Q: The site has a phenylalanine that several binder side chains gather around. Which protein is it in, and what is the starting binder?

A: It belongs to an SCP2 domain-containing protein from Paramecium, and the binder is a 70-residue minibinder. Every structure and every shift in binding here comes from computation, not experiment.

Target: MHSDPIFVFMASKGLSDKLRKKVKGKICFKVIRGSEHKLWLIDIDSKKVIPDTSKDADTIFNIQDDDMVCFSKGQTNLRTLFMRKKLVIEGDFANAIRFTSDLLPKMPLL

Starting binder: SKLKDLLEAIFEAIEEIKARDPGAVETMDELEKAAKRVADIVKRNGGGDDSPELEKIALEIAKRVFKYLN

In silico complex, binder last:
């Protein structure tokens, strides 16, 4: 997935203070590309990013791989994707409200 | 409770939207009033968290607020 480096970066650098203060519980990103998908669990309490699981996720964001990349770059936001029906939210909607685009780390531009 | 947490998220988001988007203030005030009515009912019922009608109303408010977020 083209979005994999975003999650690997979060796993290696740790969760930002703003993210940990704003969001609670377990957030899963289900990243979709064609007939394939990849799961990334952001566990706020344990401060970990865990691949290939949605176990105990409070909220699941179903998002296309390309949209996840654009979201990480600030080129789109969850609101826009939701309104266009490109983002499907399962579970606790409070996390959708709280997970604003500025909570993701800024990847170094290459 | 999940309903109480959702209402808190709604109130937090409304304040953030009003602070940065003056054109949204009237709509946010309407949504805030609706959310406060739900919160008052929950408080009066002593934590009657198993009201699917209240959860559905709070969810609809949340979705409307979400459309104004970044």
């Amino acid at each position: 997935m083209h979005s994999d480096p975003i999650f690997v970066f979060m796993a290696s650098k740790g969760l930002s203070d703003k993210l940990r203060k704003k969001v609670k519980g377990k957030i899963c990103f289900k990243v979709i590309r064609g007939s394939e998908h990849k799961l990334w669990l952001i566990d706020i309490d344990s401060k970990k990013v865990i691949p290939d699981t949605s176990k105990d996720a409070d909220t699941i964001f179903n998002i296309q791989d390309d949209d996840m990349v654009c979201f990480s770059k600030g080129q789109t936001n969850l609101r826009t994707l939701f309104m266009r029906k490109k983002l499907v939210i399962e579970g606790d909607f409070a996390n959708a409200i709280r997970f604003t685009s500025d909570l993701l780390p800024k990847m170094p531009l290459l | 409770s999940k309903l109480k947490d959702l209402l808190e998220a709604i109130f937090e988001a409304i304040e953030e939207i009003k602070a940065r988007d003056p054109g949204a203030v009237e709509t946010m005030d309407e949504l805030e009033k609706a959310a406060k009515r739900v919160a008052d009912i929950v408080k009066r019922n002593g934590g009657g968290d198993d009201s699917p009608e209240l959860e559905k109303i709070a969810l609809e408010i949340a979705k409307r607020v979400f459309k104004y977020l970044n």

That phenylalanine is the target's F93. Binder helices 1 and 3 lie against it and nearby target residues, including R79, F82, A94, I97 and R98.

Q: What do I10M, Y68Q and L69D do together?

A: They are predicted to diminish binding, and the mutant has no reliable pose. I10 and Y68 only graze the target, but L69 rests on target I97, where aspartate may be a poor substitute. The three effects can't be separated.

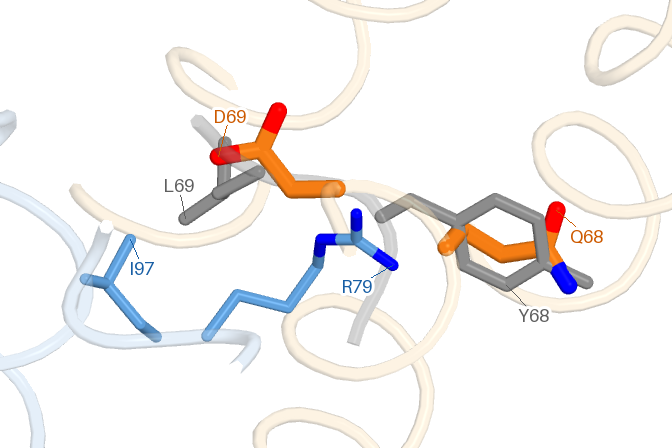
L69D and Y68Q overlaid on the earlier pose near R79 and I97, with old side chains gray, new ones orange and target residues blue. Dashes in these pictures mark polar contacts in a single prediction; the discussion ignores those that don't recur across predictions.

Q: And A9M with L59T and K67R?

A: This is a much poorer predicted binder, with uncertain placement. All three original residues touch the target: A9 at A94 and I97, L59 at F93, and K67 at R79 and M83. Methionine may overfill alanine's space.

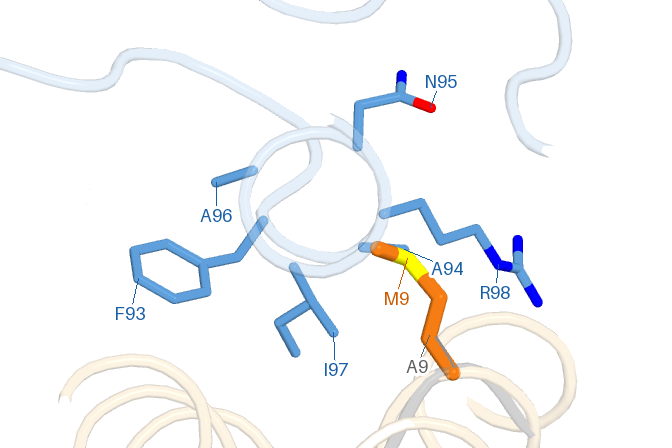
A9M overlaid on the earlier pose beside target residues F93 through R98.

Q: What about K36F?

A: It scores below the current lead and has no dependable pose. K36, on helix 2, makes no lasting target contact, so the interface doesn't explain this.

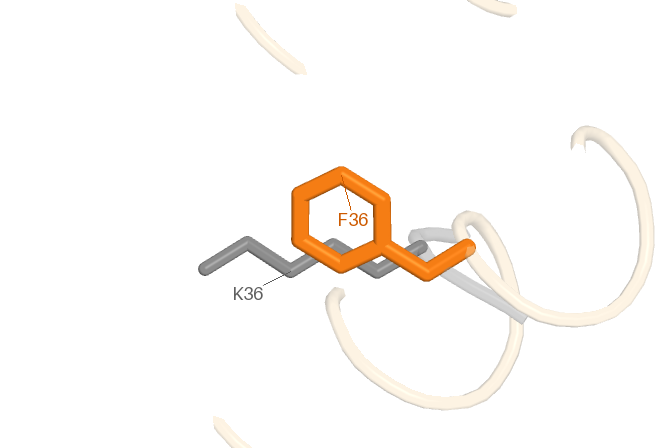
K36F, with no target residue close enough to draw.

Q: E12V, E16R and N70D?

A: Predicted binding falls sharply, leaving the pose unresolved. On helix 1, E12 pairs with target R98 and E16 with target K22, and neither replacement can make those salt bridges. N70 only brushes the target, though its new charge could also contribute.

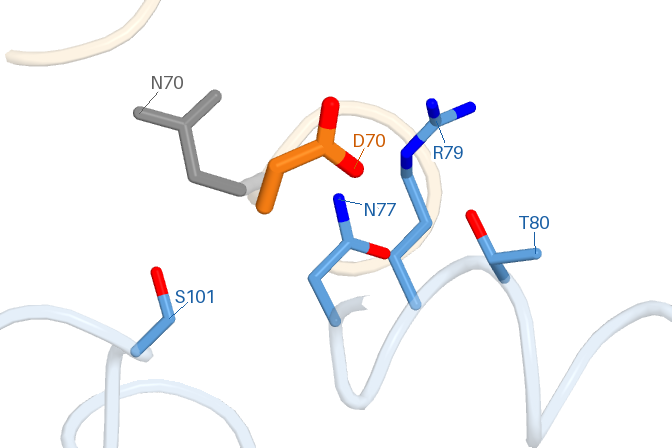
N70D overlaid on the earlier pose near target N77, R79, T80 and S101.

Q: How does L6F fare?

A: It scores far below the current lead, without a trustworthy pose. L6 fits against target F93 and A94. Phenylalanine is also hydrophobic, so its larger, rigid ring is the likely problem.

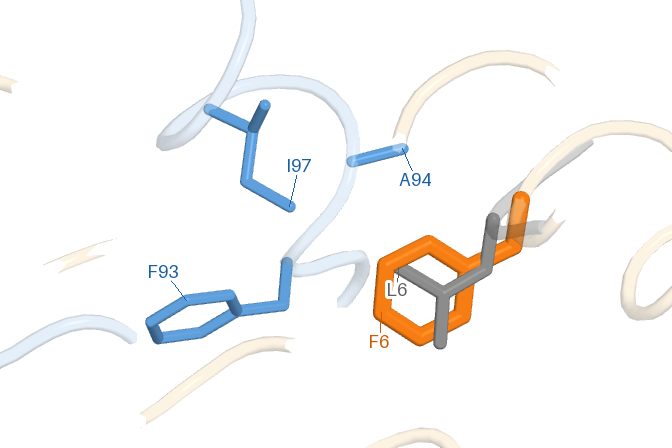
L6F overlaid on the earlier pose by target F93, A94 and I97.

Q: And D5E, L6V and A62P?

A: They are predicted to diminish binding greatly, and no clear pose emerges. The mutations lengthen the partner of target R98 and alter two residues lying on target F93. Proline may also disrupt helix 3, since it lacks a backbone NH.

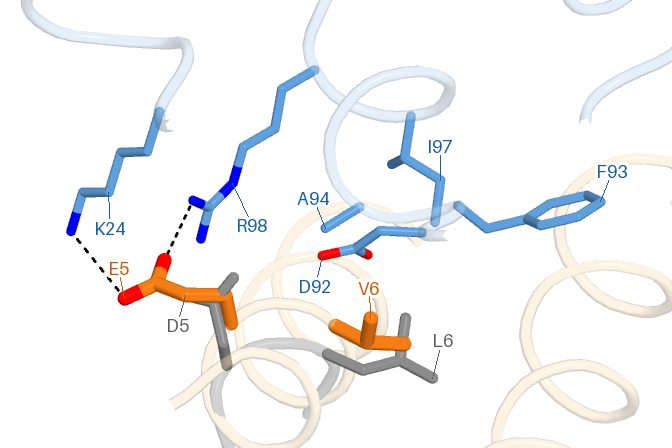
D5E and L6V near target K24, D92, F93, A94, I97 and R98.

Q: What does A13V do?

A: It makes a far poorer predicted binder that can't be placed reliably. A13 just reaches target I97. Branched valine could crowd that spot, and it suits helices less well than alanine.

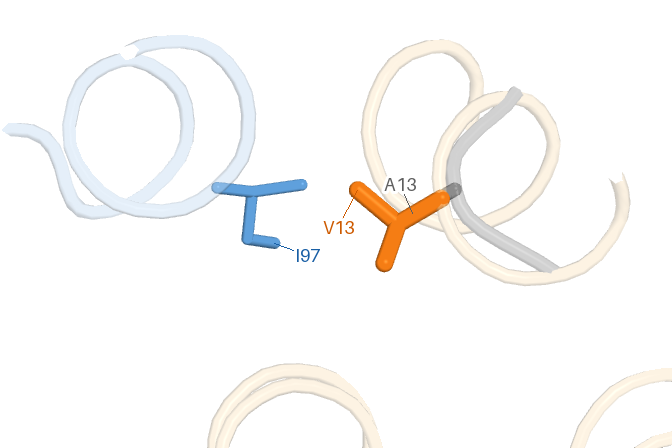
A13V overlaid on the earlier pose beside target I97.

Q: E12Y?

A: This mutant scores far below the current lead, its pose in doubt. Tyrosine gives up the salt bridge to target R98 and adds a bulky ring, and either could be responsible.

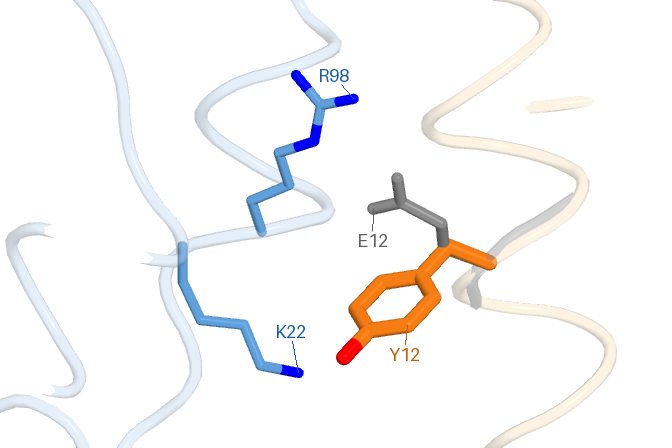
E12Y overlaid on the earlier pose near target K22 and R98.

Q: E16I?

A: Predicted binding is about unchanged. The salt bridge to target K22 disappears and isoleucine finds no steady partner, so that pairing seems dispensable.

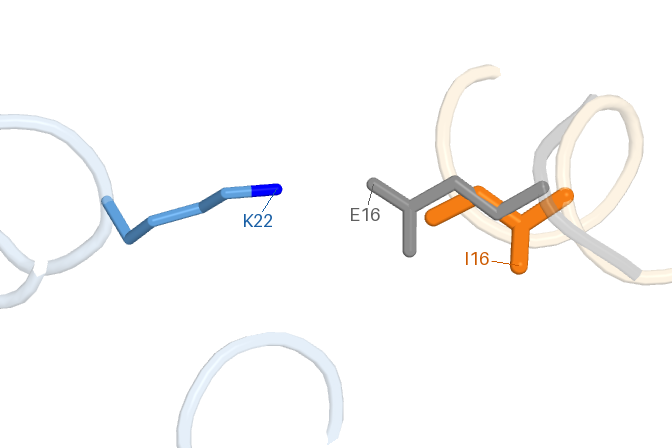
E16I with target K22.

Q: What about E26V, K67M and Y68F?

A: The result is a much poorer predicted binder with no settled pose. E26 has no steady target contact, K67 meets target R79 and M83, and Y68 skims R79. The mutations remove two charges and a hydroxyl, but the contacts single out no cause.

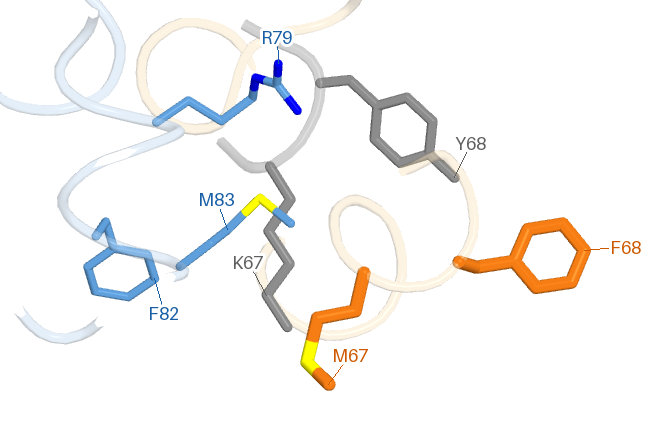
Y68F and K67M overlaid on the earlier pose by target R79, F82 and M83.

Q: And L59N?

A: It is predicted to boost binding greatly, and becomes the current lead. Leucine at this helix 3 position only packs against target F93. Asparagine keeps that contact and adds hydrogen bonds to the target backbone at G91 and F93. Its short amide plausibly satisfies exposed backbone groups that leucine cannot. Elsewhere, K67 gains target F82, while L6 leaves target F93 and D5 parts from target D92 and R98.

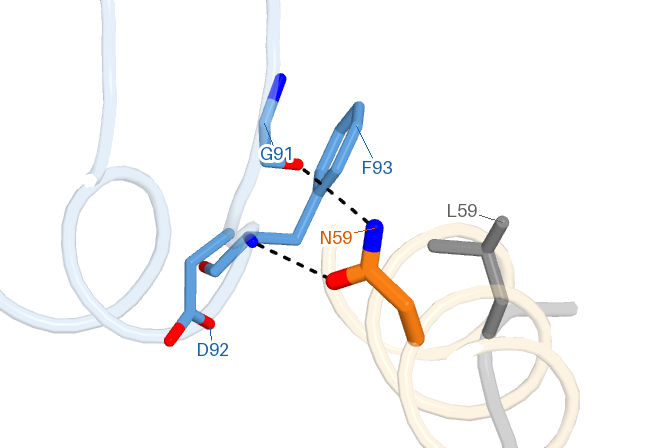
L59N beside target G91, D92 and F93.

Q: With N59 in place, what do K36F, I41A and K67M do?

A: They score below the current lead. M67 retains lysine's backbone hydrogen bond to target R79 and its packing on target F82 and M83. Positions 36 and 41 stay off the interface, so contacts offer no explanation, though shrinking I41 might loosen the binder's fold.

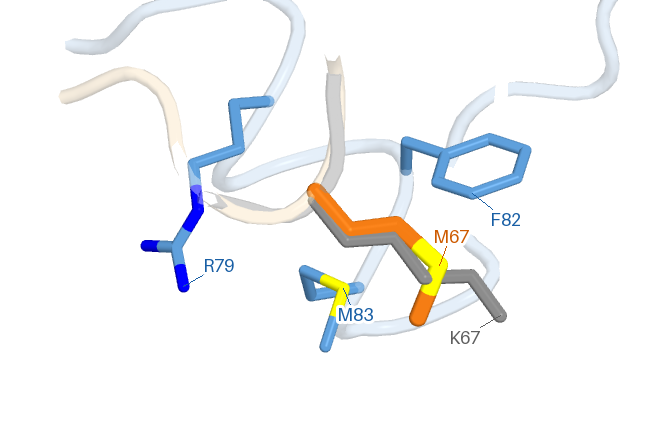
K67M by target R79, F82 and M83.

Q: D5E, E8S and N59D?

A: They are predicted to diminish binding severely, with no credible pose. D5 now pairs with target K24, and E8 grazes target K24 and R98. Aspartate at 59 cannot donate side-chain hydrogen bonds as asparagine does, and brings negative charge near target D92. That is a plausible cause, though it isn't isolated.

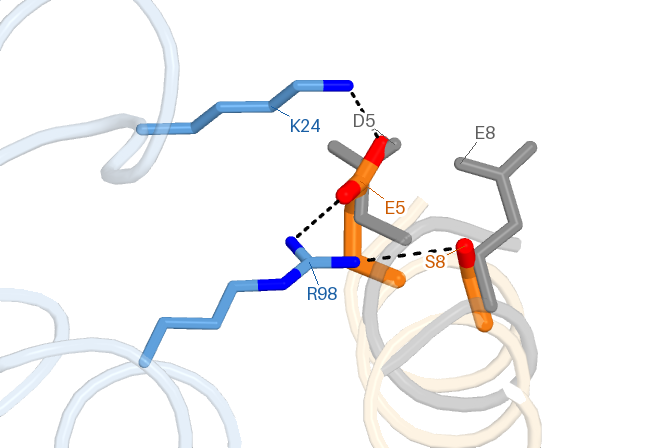
D5E and E8S near target K24 and R98.

Q: How about E12Q?

A: It scores level with the current lead. Glutamine loses the salt bridge to target R98, but binder D5 picks one up, perhaps compensating. E12's charge thus looks replaceable here, hinting that bulk hurt the earlier tyrosine mutant.

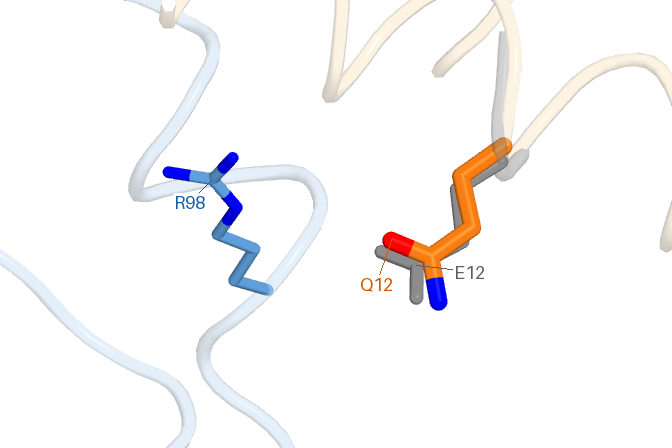
E12Q with target R98.

Q: K36F, K56R and K67M?

A: This is an equally good predicted binder, more or less. M67 again preserves lysine's contacts, and positions 36 and 56 make no steady ones. K36F and K67M are tolerated here, which casts suspicion on I41A in the earlier trio, although K56R could be offsetting a cost.

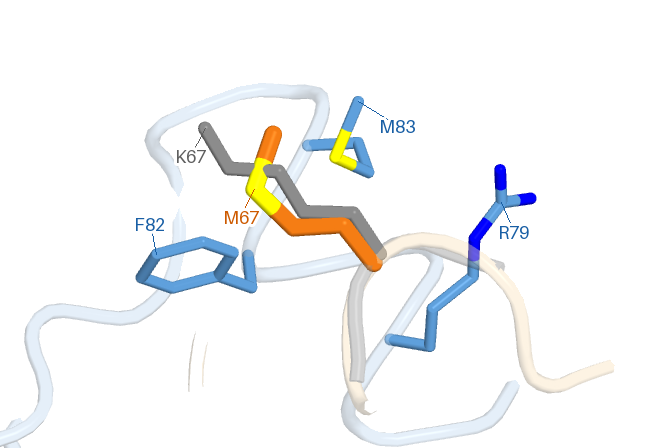
K67M alongside target R79, F82 and M83.

Q: What do E16L, K56R and N70P do?

A: They are predicted to boost binding, and all three join N59 in the current lead. Neither 16 nor 56 holds a target contact before or after, and terminal P70 only brushes target N77. Meanwhile L6 gains target D92, A13 settles on target I97, and K63 loses target F82. A subtle reseating may explain the gain, but no single mutation can be credited.

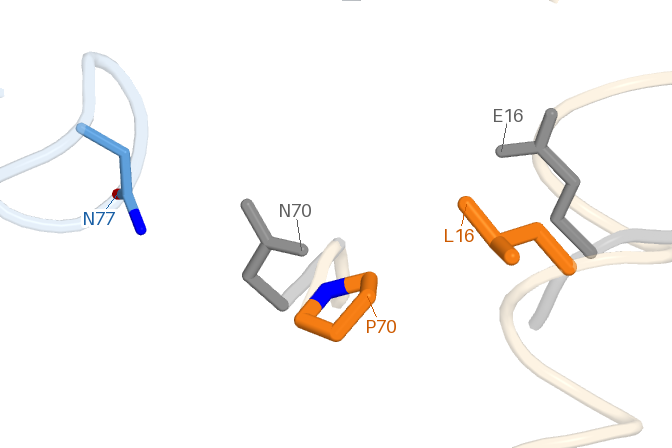
N70P and E16L, with target N77.

Q: And K67M alone?

A: Predicted binding holds steady, so lysine stays. Both side chains lie on target F82 and M83, suggesting that the long nonpolar stem matters more than the charged tip.

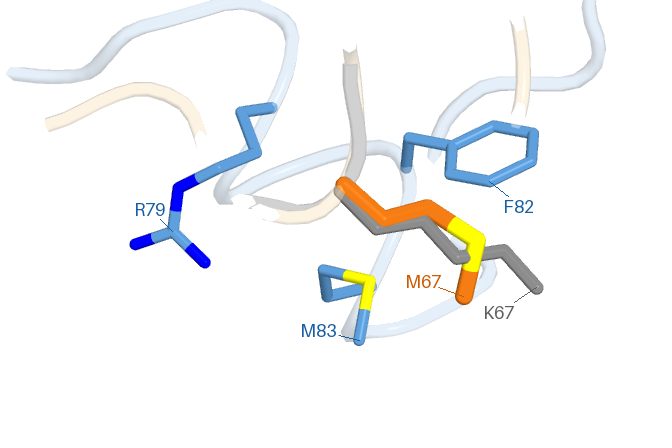
K67M against target R79, F82 and M83.

Q: N59W, K63L and F66T?

A: The mutant scores far below the current lead and lacks a convincing pose. Tryptophan replaces the amide bonded to the target backbone, and K63L alters a contact with target F93. Threonine is probably too small to replace F66, which sits among target L78, R79, F82, I89, F93, A96 and I97. Any of these could contribute.

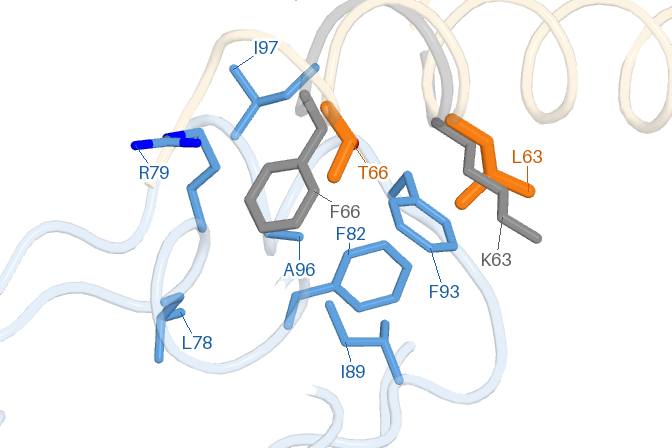
F66T and K63L overlaid on the earlier pose among target L78, R79, F82, I89, F93, A96 and I97.

Q: What does N59R do?

A: It gives a far poorer predicted binder. Arginine still touches target F93, but its hydrogen bonds go to the backbone of target I89 and G91 instead of G91 and F93. On helix 1, A13 loses target I97, and D5 again sits near the like-charged target D92. The longer side chain seems to shift the fit, so hydrogen bonding alone is apparently not enough.

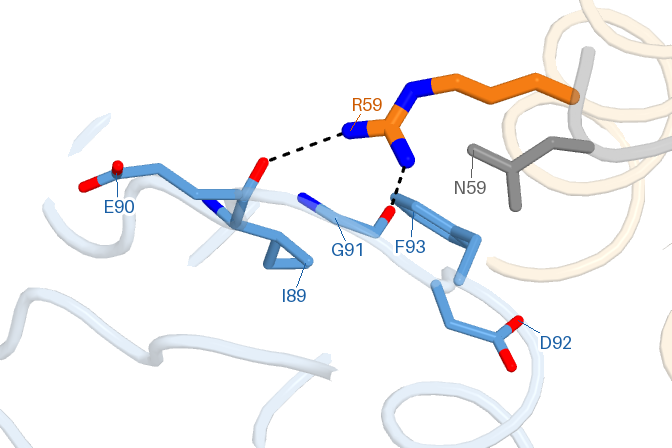
N59R beside target I89, E90, G91, D92 and F93.

Q: Which design comes out best overall?

A: The one carrying E16L, K56R, L59N and N70P. It scores far above the start, with a confidently modelled interface.

Final binder: SKLKDLLEAIFEAIELIKARDPGAVETMDELEKAAKRVADIVKRNGGGDDSPELERIANEIAKRVFKYLP

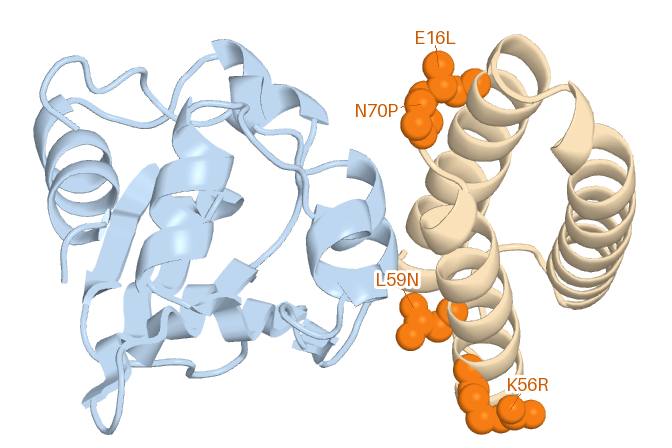
The final complex, target pale blue and binder pale orange, with side chains that differ from the start as orange spheres.

Q: What does this target want from a binder?

A: The predictions favor a short, neutral amide at binder position 59, hydrogen bonding to the target backbone at G91 and F93. Beside it, the modelled interface has aromatic F66 in the hydrophobic patch, K63 on target F93, and L69 on target R79 and I97, though these were only changed in combination. Position 67 accepts lysine or methionine against target F82 and M83.

On helix 1, the predictions favor leucine at 6 and small alanines at 9 and 13, along target A94 and I97. D5 and E12 meet target K24 and R98 at the rim, although glutamine serves at 12 and position 16 needs no charge. They argue against added bulk at 6, 12 or 13, against arginine at 59 and, less certainly, against aspartate there or proline within helix 3.